User: How does this 63-residue minibinder sit on its target, an antibiotic biosynthesis monooxygenase from an Actinomycetota bacterium?

Target: MAYFVFVRFKVRPGTINSFLPELEKAAKSTRTEVGCLQYEYAIDAADENAVILFEKYVDLAAFEVHRSMDYLKSFRSAVSELFDGEPLIIRGAQ

Starting design: MKKASKKKFKKLMKQAIKALSNMEGEQSEVEASFDEFDEFPDGYTRKEAKKIIKKILKEALKQ

Here is the predicted structure of the unmutated complex.
Amino acid sequence: MAYFVFVRFKVRPGTINSFLPELEKAAKSTRTEVGCLQYEYAIDAADENAVILFEKYVDLAAFEVHRSMDYLKSFRSAVSELFDGEPLIIRGAQ
Amino acid sequence: MKKASKKKFKKLMKQAIKALSNMEGEQSEVEASFDEFDEFPDGYTRKEAKKIIKKILKEALKQ
Repeated sequence: MAYFVFVRFKVRPGTINSFLPELEKAAKSTRTEVGCLQYEYAIDAADENAVILFEKYVDLAAFEVHRSMDYLKSFRSAVSELFDGEPLIIRGAQ
Repeated sequence: MKKASKKKFKKLMKQAIKALSNMEGEQSEVEASFDEFDEFPDGYTRKEAKKIIKKILKEALKQ
């Protein structure tokens, strides 16, 4: 069963250009995972300081492998101070 | 915002809505925090999650 993840990040005004390069770095690494089928993001059309991300994995186990990667820890460390509130995360099996 | 970026945003939002429509069971999971590893309580139902994602898309289409 495929496993999807939807995320909406909200970042502090003036930080989007610091945030997006870190997200792209994590995305490039994530796309090399054999179990990753999709990892795409876009700026929210209604809010220049919000970014939506859609992820898809072959199954839950593949998502759990993704969650364990050091580059995700690096991403979180690099961007946590930029957040304007907690990200919205919605995920589940299809 | 550039037209190409707006098109990608709409595509991804619609994919998320479709994924929720195909979801197994009635429950989704919500992570507590991206910068901490604490768990949230059990997440949104499928219906609630679709409502939230549709609201984000609806607000963006008004722009």

Expert: Its first helix lies across the target's strands, where binder F9, L12, M13, A16, A19, L20 and M23 cover a hydrophobic patch formed by target F4, F6, I52 and F54. At the polar edge, binder K8, K11 and Q15 engage target Y41, E40 and Q38. The second helix rests on target F6, R8 and I90. All structures and outcomes here are computed, not measured.

User: What do the binder mutations K11R, E29I and A32R do together?

Expert: They are predicted to improve binding, and this mutant becomes the parent sequence. R11 preserves the salt bridge to target E40. I29 still touches target R91 but gives up a salt bridge and a backbone hydrogen bond, while R32 reaches target E86, which alanine only grazed. No single mutation can be credited.

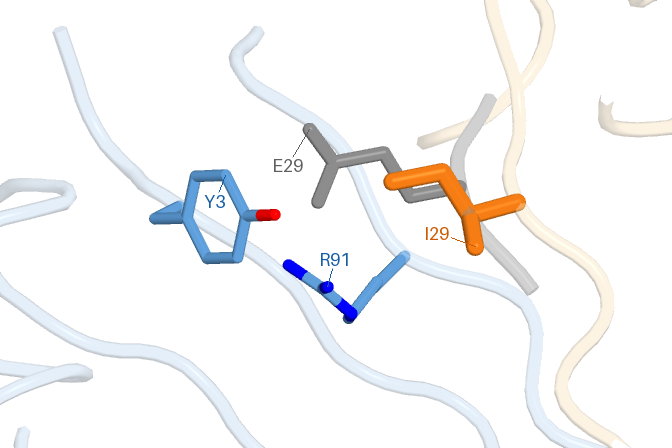
E29I is shown with the old side chain gray, the new one orange, and target Y3 and R91 blue. The close-ups each come from a single predicted structure, whose polar contacts are dashed; the description keeps to bonds found in a majority of the models.

User: What about K8M, L12H and M13V?

Expert: Predicted affinity is far lower, and the mutant cannot be placed reliably. In the parent sequence, K8 hydrogen-bonds to the backbone of target Y41, while L12 and M13 cover target I52 and neighboring aromatic rings. A polar histidine and a shorter valine may fit that surface poorly.

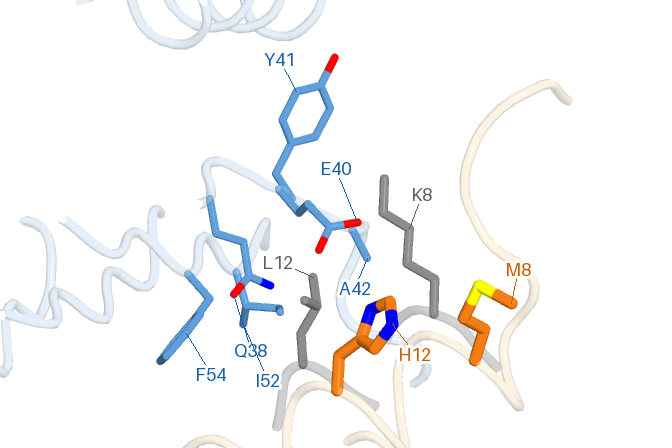
L12H and K8M are overlaid on the parent pose near target E40, Y41, I52 and F54.

User: And A19N with I56S?

Expert: The pair is computed to be strongly unfavorable. N19 keeps target F4 but loses F54 and Q94. S56 trades packing against target F6 and R8 for contact with I52 and hydrogen bonds to R8 and D44. The binder shifts and its K8 loses target E40 and Y41, so the new bonds apparently fail to compensate.

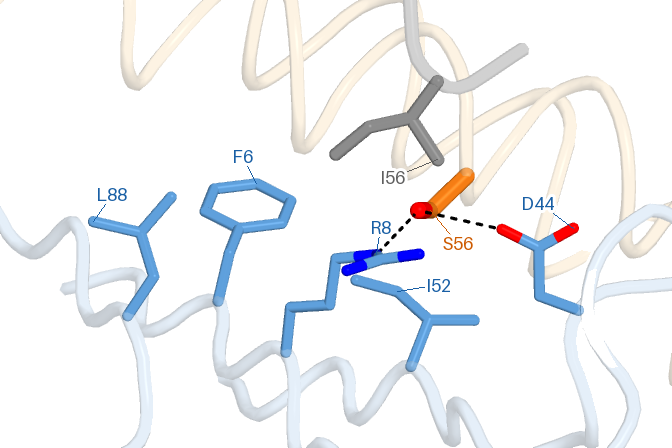
I56S appears with target F6, R8, D44 and I52.

User: How do F9N, A19P and E24T fare?

Expert: They are predicted to be highly deleterious, and no dependable pose emerges. F9N removes the ring lying against target D44, A45 and I52, and proline may distort the first helix where it crosses target F4 and F54.

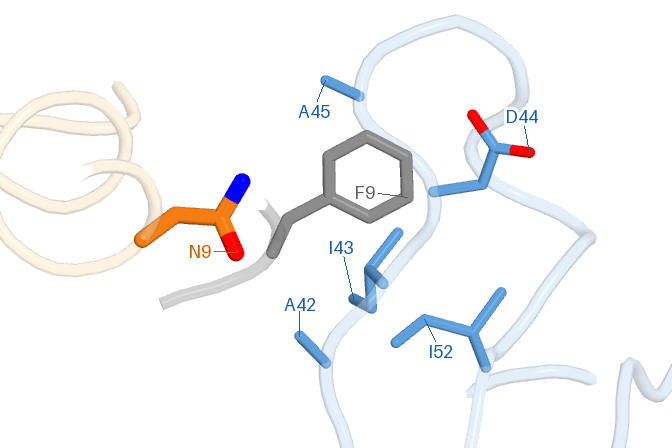
F9N is superimposed on the parent pose beside target D44, A45 and I52.

User: What happens with I53L and A60G?

Expert: Predicted affinity is higher, and both join the parent sequence. Leucine covers target F6 and I90 just as isoleucine does, while glycine loosens the contact with target A45. These contacts do not explain the gain.

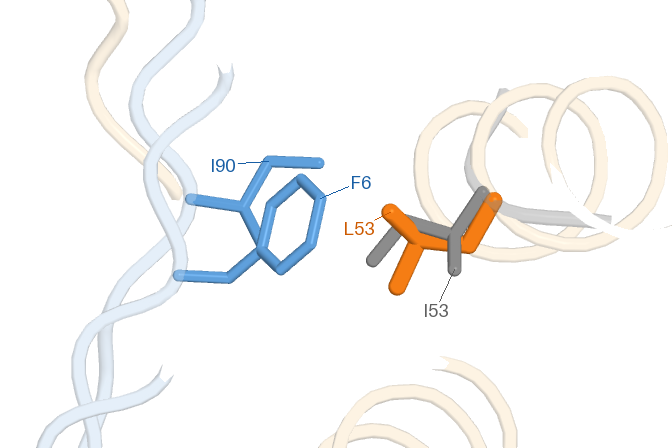
I53L is shown beside target F6 and I90.

User: What about R11Q, A16K and E24M?

Expert: They are predicted to impair binding severely, leaving the pose uncertain. Binder A16 sits against target F6 and F54, where a long, charged lysine probably has no room. R11Q also removes the charge that pairs with target E40.

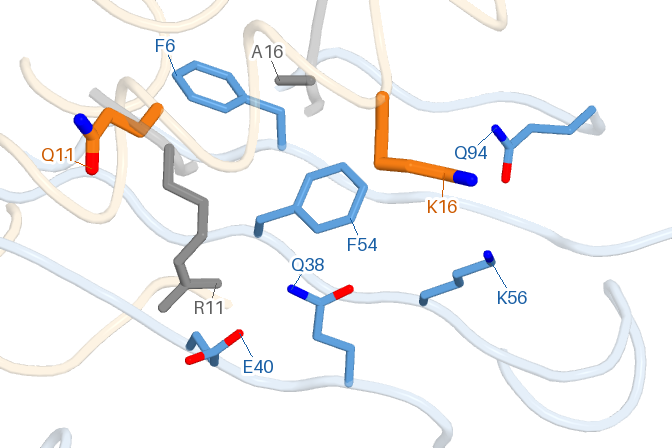
A16K and R11Q are overlaid on the parent pose near target F6, E40 and F54.

User: And E24K with Y44F?

Expert: The pair is predicted to be neutral, so the parent sequence stays. K24 touches target Q94 instead of M1 but retains the hydrogen bond to target A93, which uses only backbone atoms. F44 loses the tyrosine's contact with target L88.

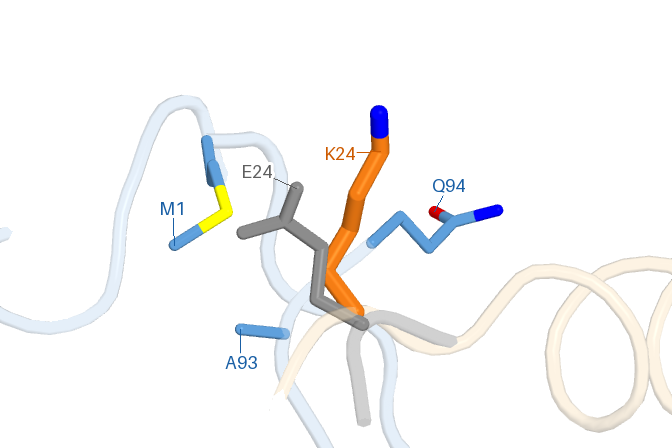
E24K appears with target M1, A93 and Q94.

User: What do F9E, R11K and M23L do?

Expert: This mutant is predicted to be harmful. E9 gains a hydrogen bond to the backbone of target A45 but brings a negative charge close to target D44, a plausible cost. K11 keeps the salt bridge to target E40, and L23 keeps target F4 and G92 while adding A93.

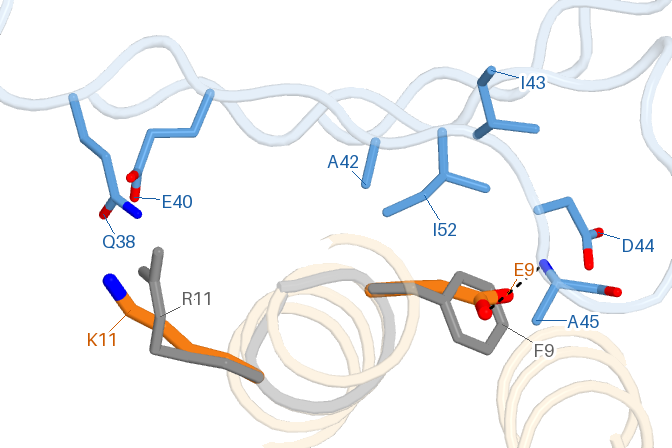
F9E and R11K are shown with target E40, D44, A45 and I52.

User: How about K8Y, F37V and L53F?

Expert: Predicted affinity is much lower. Y8 hydrogen-bonds to target E40 instead of the Y41 backbone, and V37 nearly loses target R67. F53 still meets target F6 and I90, but its bulk may disturb nearby packing, since binder L20 leaves target F4.

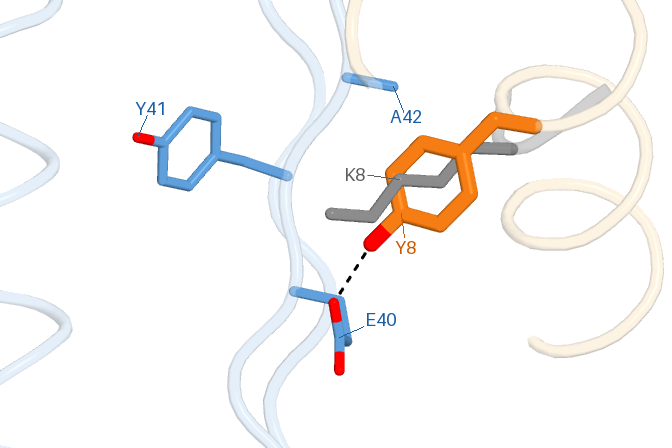
K8Y appears beside target E40, Y41 and A42.

User: What about M23V, F34N and A49Q?

Expert: They are computed to be favorable, and all enter the parent sequence. V23 keeps target F4 and G92 and adds A93, while Q49 stays on target I90. N34 gives up the ring's contacts with target F9, F75, R76 and P87. The binder shifts and its L20 gains target I90, so better packing on the strands may outweigh the loop's losses.

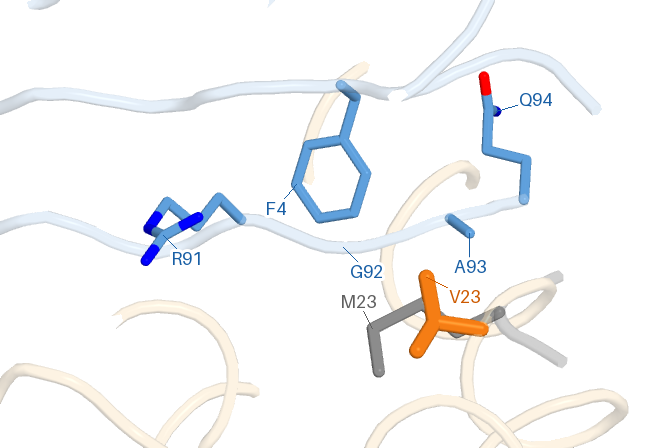
M23V is shown with target F4, G92 and A93.

User: And N22E, E36D and G43L?

Expert: They are predicted to be harmless but bring no gain and are not kept. E22 turns a glancing contact with target Q94 into a hydrogen bond. Binder loop positions 36 and 43 make no lasting contact before or after.

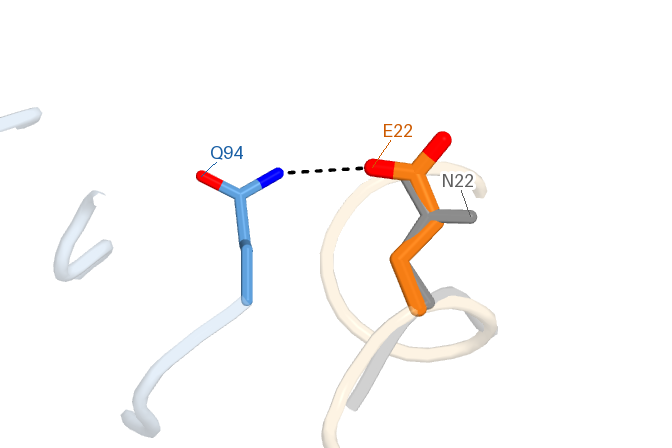
N22E appears beside target Q94.

User: What happens with E31I, T45P and I56L?

Expert: The mutant is predicted to be very harmful. L56 meets target F6 and R8 as isoleucine does, and binder positions 31 and 45 remain unengaged. The pose shifts, but the contacts leave the cause unclear.

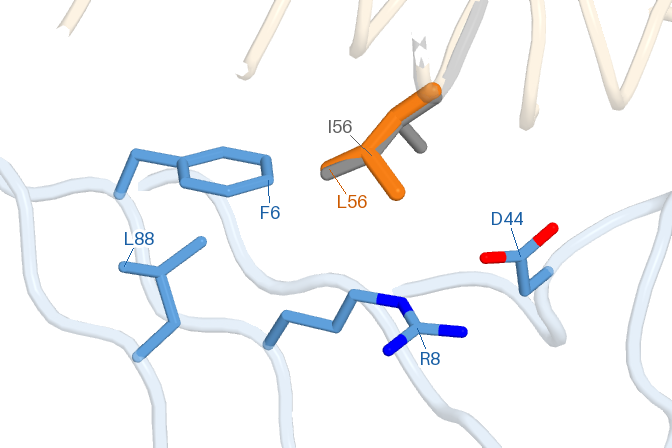
I56L is shown with target F6, R8, D44 and L88.

User: How do L20D, F37R and Q49K fare?

Expert: They are predicted to impair binding. D20 largely withdraws from target F4 and I90, likely because a short, charged side chain suits that nonpolar surface poorly. R37 loses the phenylalanine's contacts with target R67 and R91, while K49 keeps target I90.

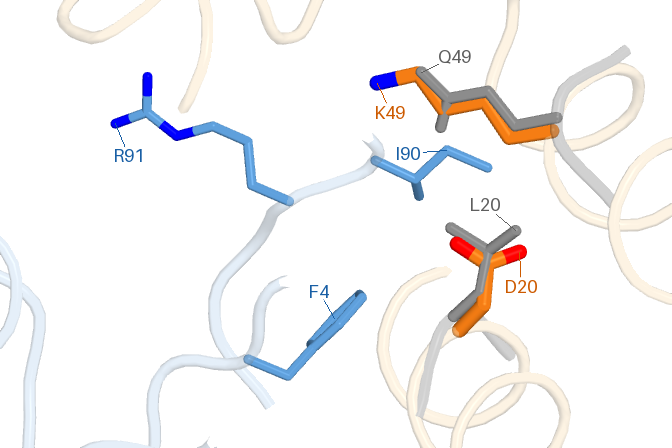
Q49K and L20D appear with target F4, I90 and R91.

User: What about A19L, F37K and E59R?

Expert: The combination is computed to be unfavorable. L19 retains target F4, F54 and Q94 but may crowd binder V23, which loses target F4 and G92. K37 lets go of target R67 and R91. R59 replaces a marginal contact with target A46 with possible repulsion from target R8.

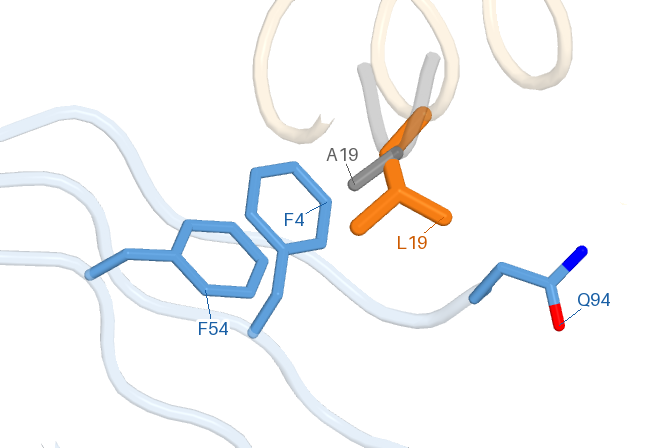
A19L is shown among target F4, F54 and Q94.

User: And S28V with E31I?

Expert: Predicted affinity is lower. Neither position touches the target consistently, before or after mutation, so the contacts offer no explanation.

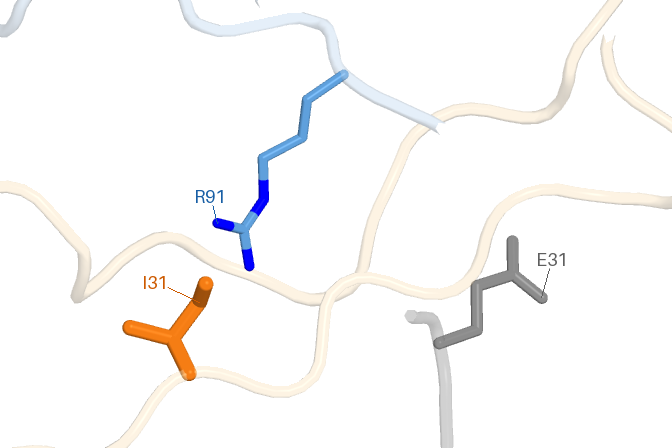
E31I appears near target R91, with the earlier binder overlaid on the mutant's pose.

User: What do K8Y, M13N and L20Y do?

Expert: They are predicted to be strongly deleterious, with no trustworthy pose. M13N puts a polar amide where methionine covers target F6 and I52. The tyrosines may also fit badly where K8 meets target E40 and Y41 and where L20 meets target F4 and I90.

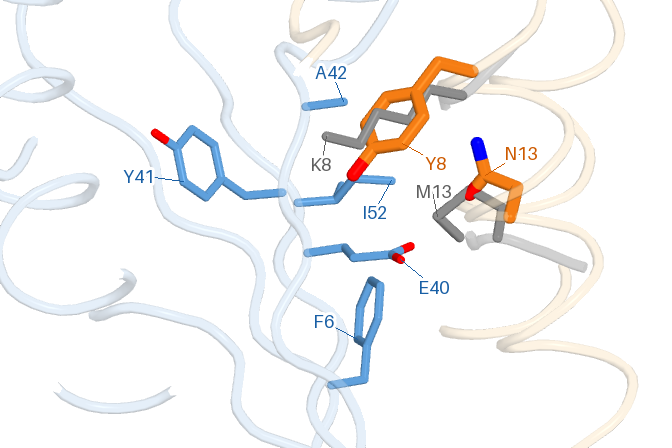
K8Y and M13N are shown with target F6, E40, Y41 and I52.

User: How about A19E, F37H and D38N?

Expert: Predicted affinity is about the same, and the parent sequence stands. E19 keeps target F4 and F54, hydrogen-bonds to target Q94 and gains a salt bridge to target K56. That may offset the loop's losses, as H37 leaves target R67 and R91, and N38 lacks the salt bridge to target R91.

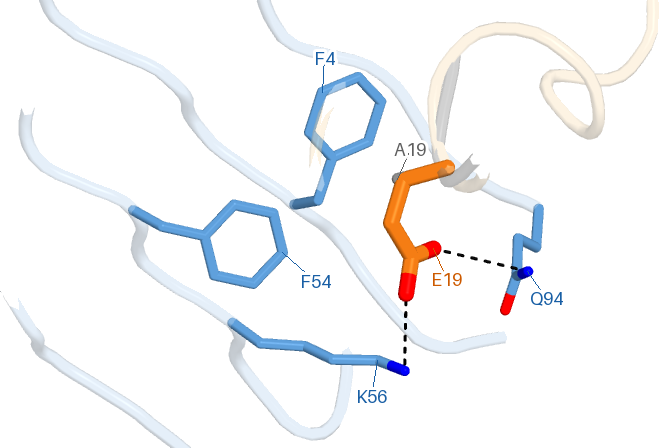
A19E appears with target F4, F54, K56 and Q94.

User: And M13I with R46Y?

Expert: The pair is predicted to be deleterious. I13 keeps target F6 but loses I52, perhaps for lack of methionine's reach. Y46 loses the arginine's hydrogen bond to the backbone of target R91. The binder shifts, and new backbone bonds to target I89 and R91 apparently do not make up the difference.

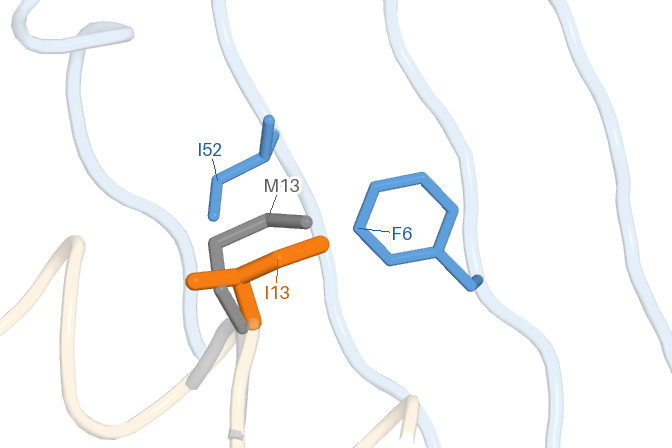
M13I is shown beside target F6 and I52.

User: Which design is best overall, and what does this target want?

Expert: The best carries K11R, M23V, E29I, A32R, F34N, A49Q, I53L and A60G. Its predicted affinity is far higher than the starting design's, and its interface is modelled with confidence.

Final design: MKKASKKKFKRLMKQAIKALSNVEGEQSIVERSNDEFDEFPDGYTRKEQKKILKKILKEGLKQ

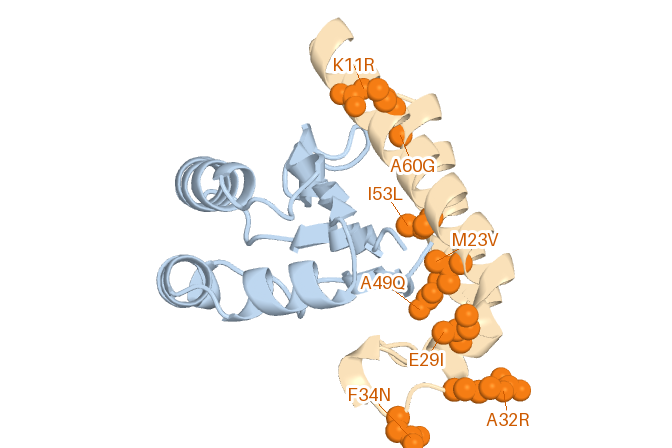
The whole complex is shown with the target pale blue, the binder pale orange and the mutated side chains as orange spheres.

The predictions favor a nonpolar helical face over target F4, F6, I52 and F54, made of binder F9, L12, M13, L20 and V23, with a small alanine at 16. Alanine also suits binder position 19, though glutamate appears tolerable when it reaches target K56. On the second helix, Q49, L53 and I56 cover target I90, F6 and R8.

Around that core, they favor binder K8 bonding to the backbone of target Y41, a positive residue at 11 for target E40, and R46 bonding to the backbone of target R91. The loop contacts of binder F34 and F37 seem more negotiable.

They disfavor polar replacements at binder positions 9, 12, 13, 20 and 56, added bulk at 16 or 53, proline within the first helix, and like charges near target D44 or R8. Because every mutant combines mutations, these preferences for individual positions remain inferences.